# Substitutions in a minibinder against a DUF2750 domain-containing protein

## The starting design

The starting design was a 74-residue minibinder modelled against a DUF2750 domain-containing protein from an unclassified Mesobacillus.

Target sequence: MNQKEFEAVIRQPAKIRYEYFIKKAADYEEVWGLYHDGWATAKDEMERLLLPLFPNEKFAEAFVKDEWEACTPKRIELEDLLEKWIPGMKADGIKPSNFPADIDSAVVDVDVLQQSLLAELENY

Starting binder: MAYVRVVIKGNRPLTPEEWREILRRIRGFRVRPRFSENGNEFAFYVDFEGNDERFREFLEELRRLSRALREAGR

Predicted structure:
Amino acid sequence: MNQKEFEAVIRQPAKIRYEYFIKKAADYEEVWGLYHDGWATAKDEMERLLLPLFPNEKFAEAFVKDEWEACTPKRIELEDLLEKWIPGMKADGIKPSNFPADIDSAVVDVDVLQQSLLAELENY
Amino acid sequence: MAYVRVVIKGNRPLTPEEWREILRRIRGFRVRPRFSENGNEFAFYVDFEGNDERFREFLEELRRLSRALREAGR
């Protein structure tokens, strides 16, 4: 991914970045989280835990600043996301925050994320 | 359910005038905002299907506000 593509994607609204995220996750069979003595999460205004996820290492690295500066991007296999993470997150009430950048992100129920990924995987 | 979550953090609290304008604009997007009590951070959710030109313009305004709030607190 070149710098021109990086800058173009990061400027898009979260809904457009979500579509990009789903396509890349299905294509490369990976997503990336942030890690510092455990997987990093945020709490929203209703005390719900949000797990930030990124389509590749470079986008995750760009988010490692301010309150996240101690974190390191860490890869999650798509198969593990679908088979282990999504069921576990549903059981624990953790929601994915997909491709946060600047001020917005796509926060969806884990069932929505699963359905998006499975639908996209039908294209391969 | 699927939402876009917007978070504005800054180094100063918003003025009452800034709050009123933001709340006025958010009404147009049919969302219920949630705000922190620390006064220098607020967040809200927008319907995932709210990807229209008015929201895009508002988002860019919010990005500019976010930068101004971070710089003003210096």
């Amino acid at each position: 991914m070149n710098q021109k593509e990086f800058e173009a994607v990061i400027r898009q609204p979260a809904k457009i970045r979500y579509e990009y995220f789903i396509k890349k996750a299905a294509d490369y069979e990976e997503v990336w989280g942030l890690y510092h003595d455990g997987w990093a999460t945020a709490k929203d205004e209703m005390e719900r835990l949000l797990l930030p996820l990124f389509p590749n290492e470079k986008f995750a690295e760009a988010f490692v600043k301010d309150e996240w500066e101690a974190c390191t991007p860490k890869r999650i296999e798509l198969e593990d996301l679908l088979e282990k993470w999504i069921p576990g997150m549903k059981a624990d009430g953790i929601k994915p925050s997909n491709f946060p950048a600047d001020i917005d992100s796509a926060v969806v129920d884990v069932d929505v994320l699963q359905q998006s990924l499975l639908a996209e995987l039908e294209n391969y | 359910m699927a939402y876009v979550r917007v978070v504005i953090k800054g180094n100063r609290p918003l003025t009452p005038e800034e709050w009123r304008e933001i709340l006025r604009r958010i009404r147009g997007f049919r969302v219920r905002p949630r705000f922190s009590e620390n006064g220098n951070e607020f967040a809200f959710y927008v319907d995932f299907e709210g990807n229209d030109e008015r929201f895009r313009e508002f988002l860019e305004e919010l990005r500019r506000l976010s930068r101004a709030l971070r710089e003003a607190g210096r």

The binder's first strand lay alongside the target, forming backbone hydrogen bonds with target I103, S105, V107 and D109. Binder R5 and Y45 reached toward the region around target D44 and E45. Binder F48, in a loop, rested against target K15, Y18 and A106, while the second helix brought R56, L59 and R63 to the surface around target P13 and I103.

Every structure and every effect on binding described here came from computation, not experiment. Each trial was made from, and compared with, the best design up to that point, called the working design.

## Trial 1: M1S/V7L

With M1S/V7L, the binder was predicted to bind more tightly, and this variant became the working design. At the N-terminus, S1 kept methionine's backbone hydrogen bonding to target D109, and in the first strand L7 kept valine's to target I103. Binder Y45 lost a hydrogen bond to target R48. These contacts did not explain the gain, and neither substitution could be credited alone.

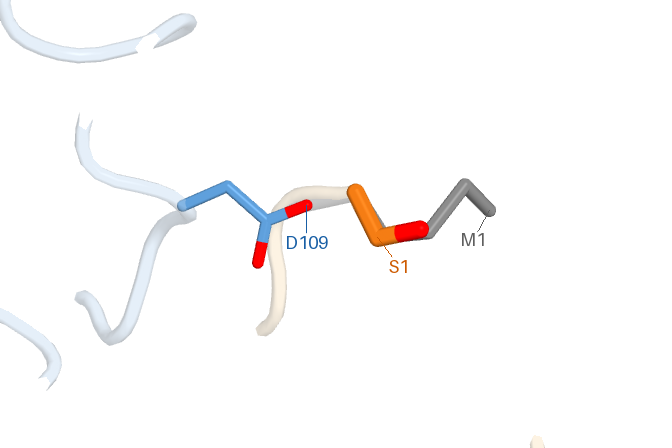
M1S near target D109, with the old side chain in gray, the new one in orange and target residues in blue. Throughout, dashed lines are the polar contacts of just the one model drawn; some don't hold up in repeat predictions, and the text doesn't count them.

## Trial 2: N51V

N51V was also predicted to tighten binding and was carried forward. In the working design, the loop asparagine had no stable contact with the target. Valine settled against target K15, as did binder V4. Lysine has a long hydrocarbon stem beneath its charged tip, which probably offered a suitable surface for a small nonpolar side chain.

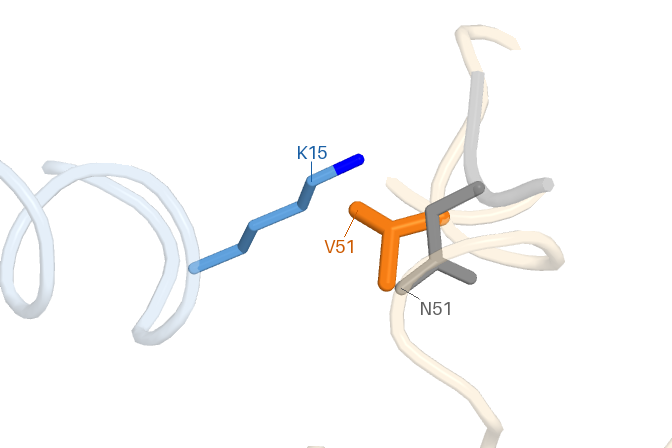
N51V beside target K15.

## Trial 3: R70K

Predicted binding was essentially unchanged by R70K, so the working design kept arginine. R70, in the second helix, had formed a salt bridge with target D66, whereas lysine found no lasting partner. That salt bridge apparently contributed little, as is common for ion pairs exposed to water.

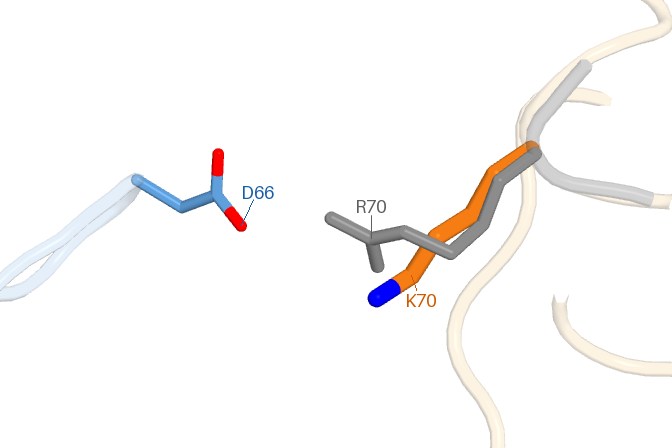
R70K with target D66.

## Trial 4: R5I

The R5I variant was predicted to bind more weakly and was set aside. From the first strand, arginine had lain against target D44, L50 and V107 and formed a salt bridge with target E45. Isoleucine kept the backbone hydrogen bond to target S105 and touched S105 and V107, but no longer reached the others. Nonpolar packing near the strand seemed a poor exchange for arginine's length and charge.

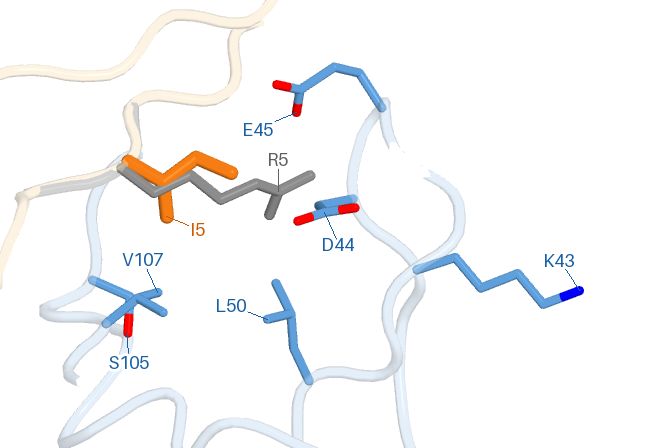
R5I among target D44, E45, L50, S105 and V107.

## Trial 5: L62D

L62D gave a design predicted to bind much more weakly, and it was dropped. Both leucine and aspartate at this second-helix position only grazed target I103. Contacts shifted elsewhere, however: among other changes, binder I8 left target I103 and binder L59 left target P13. Leucine may have supported the binder's own core, where a charge would disturb the placement of helix and strand.

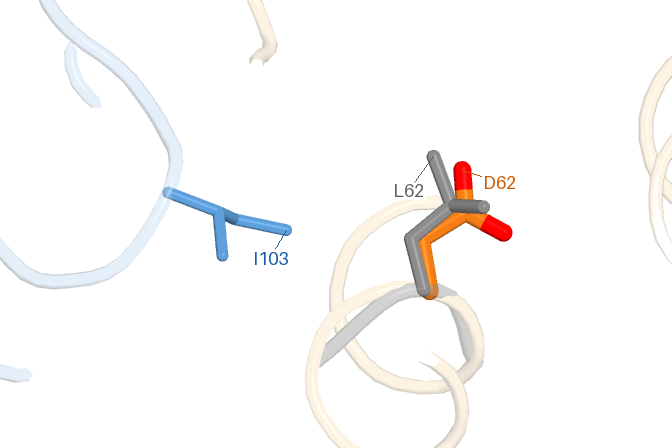
L62D near target I103.

## Trial 6: R5P

Much weaker binding was predicted for R5P, which was not kept. Proline retained a backbone hydrogen bond with target S105 and contact with V107, but gave up arginine's interactions with target D44, E45 and L50. The salt bridge from binder K9 to target E67 also disappeared. Proline lacks an amide hydrogen and fits strands poorly, which may explain why it fared worse than isoleucine.

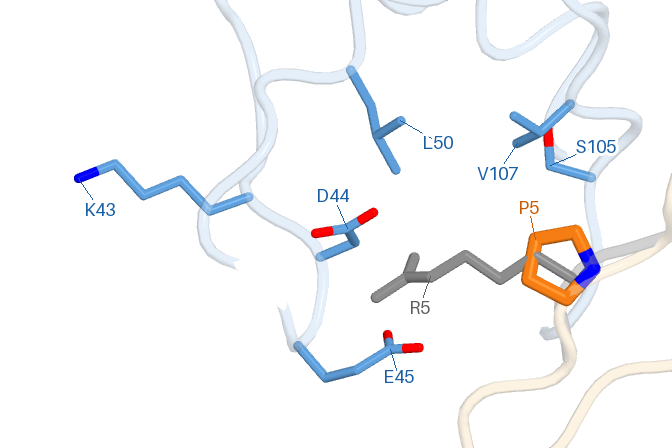
R5P with target D44, E45, L50, S105 and V107.

## Trial 7: A2H/R5S

The A2H/R5S variant was predicted to bind far more weakly and was discarded. Histidine touched target V108, as alanine had, but neighboring binder S1 lost its backbone pairing with target D109. Serine at position 5 retained only the backbone hydrogen bond to target S105. The loss was consistent with the other replacements of R5, although histidine could have shared the responsibility.

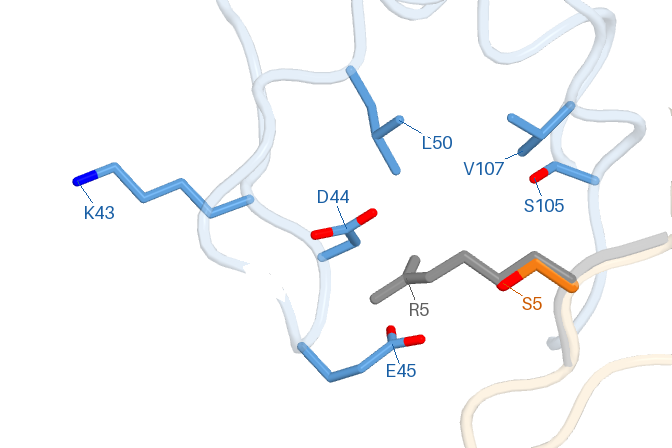
R5S with target D44, E45, L50, S105 and V107.

## Trial 8: Y3L/F48Q

Together, Y3L/F48Q weakened predicted binding greatly, leaving the working design as it was. L3 preserved the strand's backbone hydrogen bond with target V107. Q48 still touched target K15, but lost phenylalanine's packing against target Y18 and A106 and the loop's backbone hydrogen bond to K15. A polar amide plausibly covered this patch less well than an aromatic ring, though the trial did not separate the substitutions.

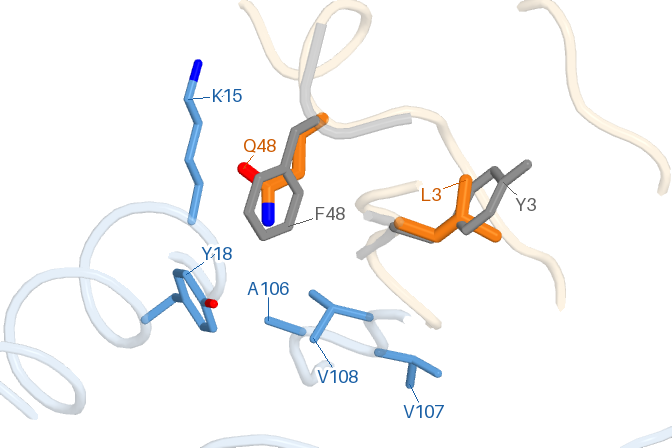
Y3L/F48Q with target K15, Y18, A106, V107 and V108.

## Trial 9: I8W/F48Q

I8W/F48Q was likewise predicted to bind much more weakly and was rejected. The complex could not be modelled with confidence, so no new contacts could be read. Tryptophan may have been too bulky where I8 had met target I103, and glutamine again removed the ring that had rested on target K15, Y18 and A106. Either or both could have mattered.

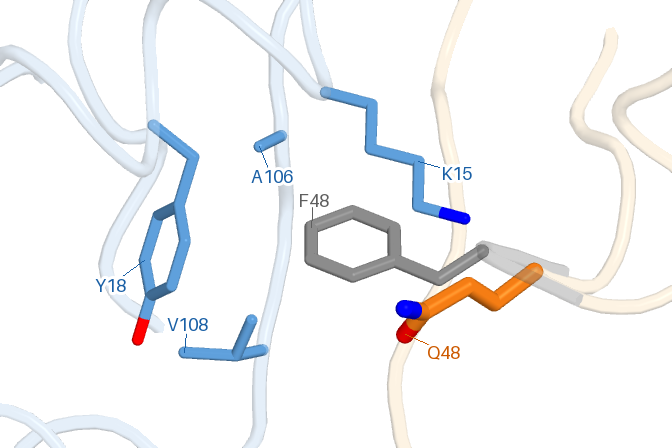
F48Q with target K15, Y18, A106 and V108.

## Trial 10: A2F

For A2F, the prediction was far weaker binding, and alanine was retained. No reliable arrangement of the complex emerged. Alanine's methyl group had sat against target V108 at the start of the binder's strand. A phenyl ring there probably needed more room than the paired strands allowed.

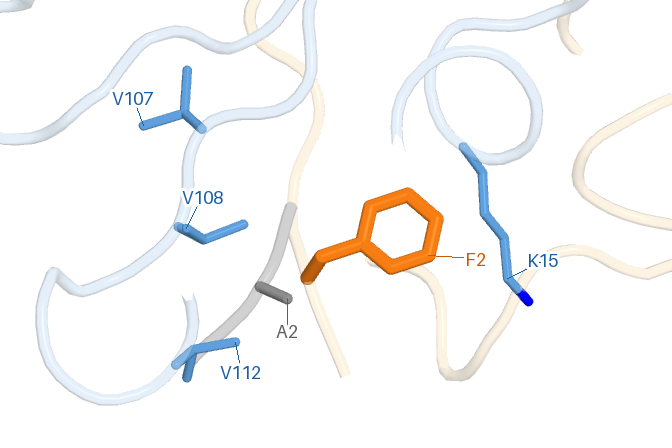
A2F laid onto the working design's pose, with target K15, V107, V108 and V112.

## Trial 11: A2G/F48I

The A2G/F48I design was predicted to bind much more weakly and went no further. Glycine only brushed target V107 and V108, and binder S1 lost a hydrogen bond to target D109. I48 kept its hold on target K15 but not on Y18 or A106. Both substitutions removed nonpolar surface, and glycine may also have loosened the strand, but their separate costs were unresolved here.

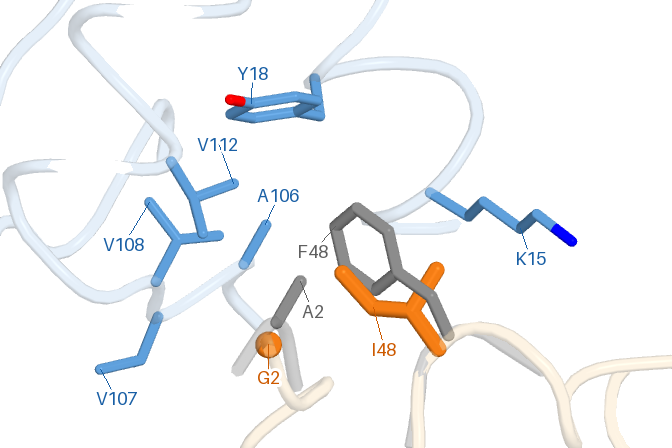
A2G/F48I with target K15, Y18, A106, V107 and V108.

## Trial 12: V6K

V6K sharply weakened predicted binding and was not adopted. Valine, in the middle of the first strand, had packed against target I103; the lysine variant yielded no trustworthy pose. Although target D102 and D104 lay nearby, the position seemed to call for a compact nonpolar side chain rather than an opposite charge.

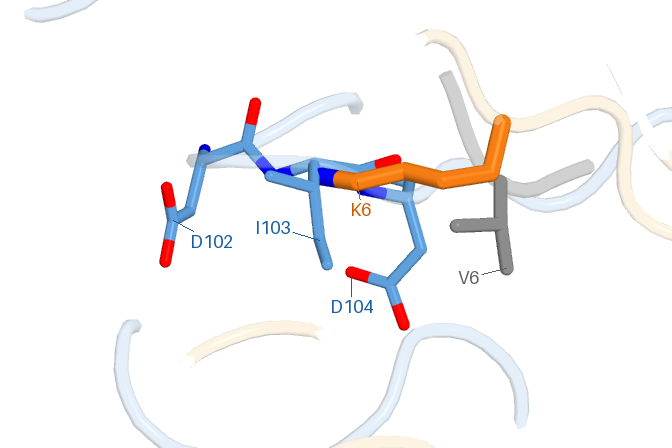
V6K placed on the working design's pose, beside target D102, I103 and D104.

## Trial 13: R56K/R63I

With R56K/R63I, the binder was predicted to bind more weakly, so both arginines stayed in the second helix. K56 preserved contact with target P13. I63 still met target I103, but lost arginine's salt bridges with target D102 and D104 and its hydrogen bonds to the backbone of target R11 and Q12. This polar network probably outweighed any repulsion from nearby target R17, though R63I was not tested alone.

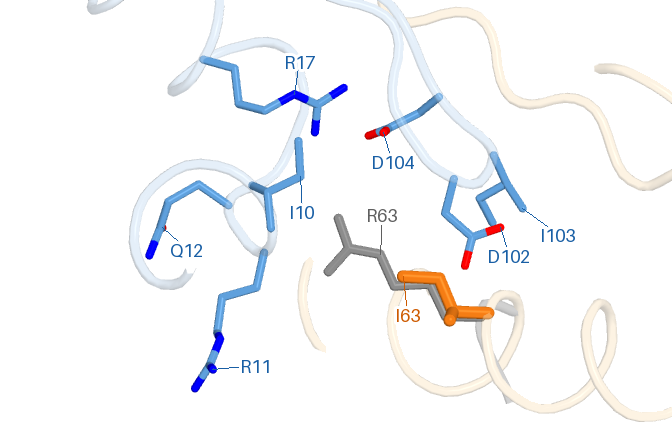
R63I among target R11, Q12, R17, D102, I103 and D104.

## Trial 14: Y3E

The Y3E variant was predicted to bind more tightly and became the working design. Glutamate kept tyrosine's backbone hydrogen bond with target V107 and added no direct contact. Elsewhere, binder Y45 and R63 gained packing against target D44 and D102, respectively, while binder R5 left target V107 and binder A43 left target E45. Longer-range attraction to target R48 and K95 might have helped, but no salt bridge appeared to confirm it.

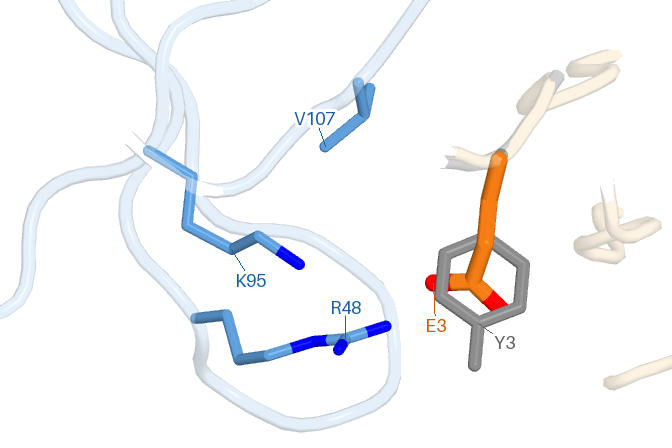
Y3E with target R48, K95 and V107.

## Trial 15: L59V

Weaker binding was predicted for L59V, and leucine remained. From the second helix, it had spanned target P13, I103 and D104, whereas the shorter valine reached only I103. Binder R63 also lost its hydrogen bonds to the backbone of target R11 and Q12. Leucine's reach probably both filled this site and helped to seat the helix.

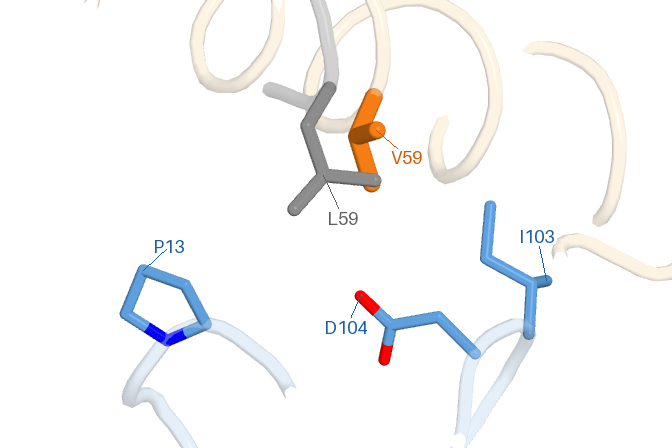
L59V with target P13, I103 and D104.

## Trial 16: F44K

F44K was predicted to bind far more weakly and was set aside. No dependable pose was obtained. The second-strand phenylalanine had made only glancing contact with target E45, too little to explain the loss. Its ring more likely served the binder's own hydrophobic core, where lysine would be poorly tolerated.

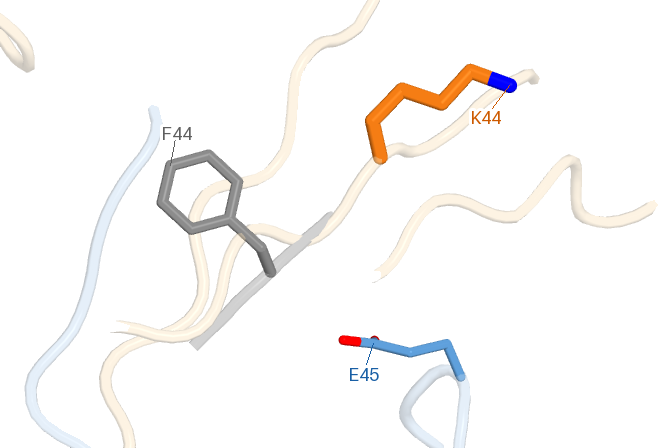
F44K overlaid on the working design's pose, near target E45.

## Trial 17: A43L

The A43L design was predicted to bind more weakly and was not carried forward. Alanine, in the second strand, had scarcely reached target E45, and leucine packed against it. However, binder R5 lost its salt bridge to E45 and its contact with target D44, and binder Y45 lost its hydrogen bond to D44. The added bulk appeared to displace more valuable polar interactions.

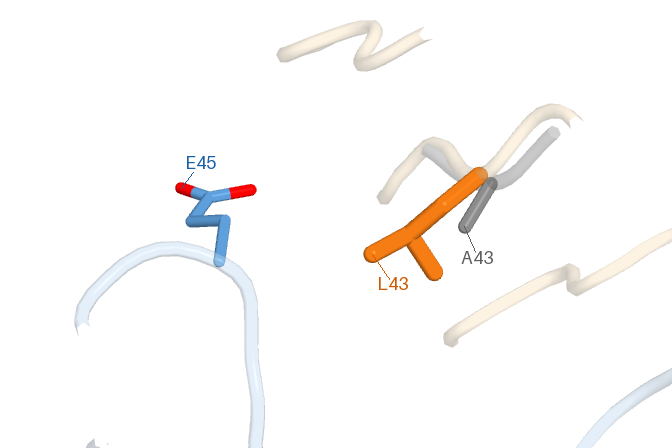
A43L beside target E45.

## Trial 18: F48I

On its own, F48I weakened predicted binding, so phenylalanine stayed. Isoleucine touched target K15 but missed Y18 and A106. The loop's backbone hydrogen bond to K15 now came from binder V51 instead of position 48. Since isoleucine is also hydrophobic, the broad, flat ring seemed to matter. The larger loss with A2G/F48I suggested an additional cost from glycine, although that trial preceded Y3E.

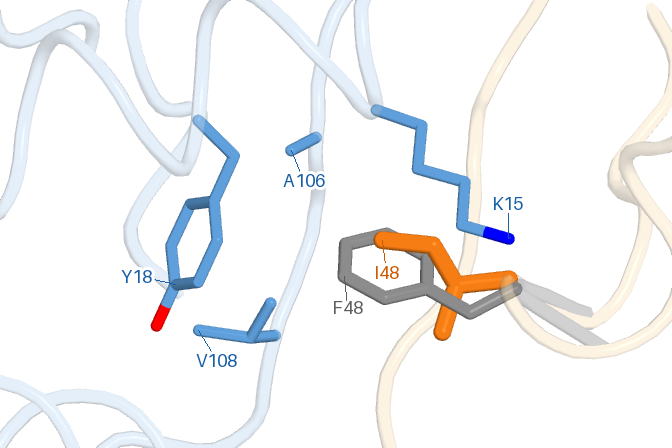
F48I with target K15, Y18, A106 and V108.

## Trial 19: V6N

Much weaker binding was predicted for V6N, and valine was kept. The variant could not be placed confidently on the target. Asparagine is close to valine in size, but is polar and less suited to strands. Together with V6K, this suggested that the position needed a nonpolar, strand-favoring residue against target I103.

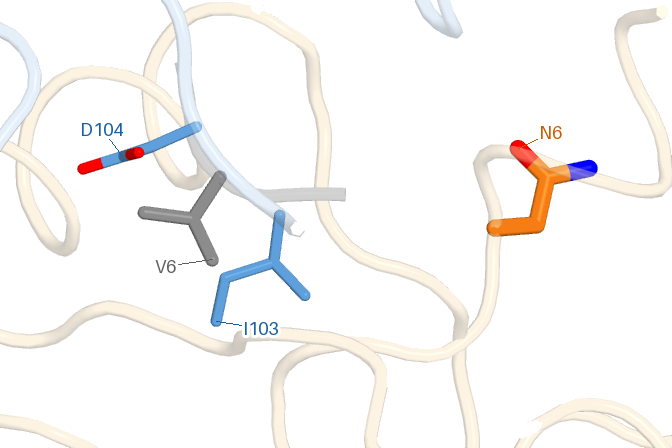
V6N superimposed on the working design's pose, with target I103 and D104.

## The final design

The best design overall came from trial 14 and carried M1S/Y3E/V7L/N51V. It was predicted to bind much more tightly than the starting design, with a confidently modelled interface.

Final binder: SAEVRVLIKGNRPLTPEEWREILRRIRGFRVRPRFSENGNEFAFYVDFEGVDERFREFLEELRRLSRALREAGR

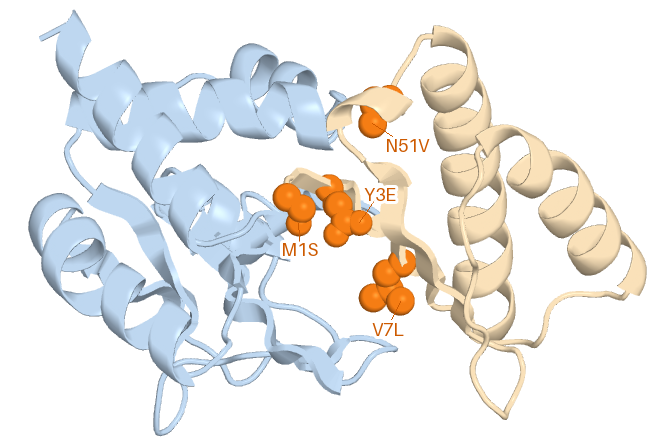
The final complex, with the target in pale blue, the binder in pale orange and side chains that differ from the start as orange spheres.

## What the target wants from a binder

The predictions favored a binder strand hydrogen-bonded along target I103 to D109, with alanine at binder position 2 against target V108 and valine at position 6 against target I103. Near target K15, they favored the aromatic F48, which also reached target Y18 and A106, and the small nonpolar V51. Leucine at binder position 59 suited the site between target P13 and I103.

Around these contacts, the predictions favored long, positively charged side chains facing acidic patches: binder R5 at target D44 and E45 and, on less direct evidence, binder R63 at target D102 and D104. Glutamate was preferred to tyrosine at binder position 3, for reasons the contacts left open, while position 70 accepted either arginine or lysine.

The changes to avoid, according to these predictions, were a large ring at binder position 2, added bulk at 43, polar residues at 6, and shorter or smaller side chains at 5, 48 and 59. Charges in place of binder F44 or L62 were also strongly disfavored, probably because those residues supported the fold that held the contacting side chains in place.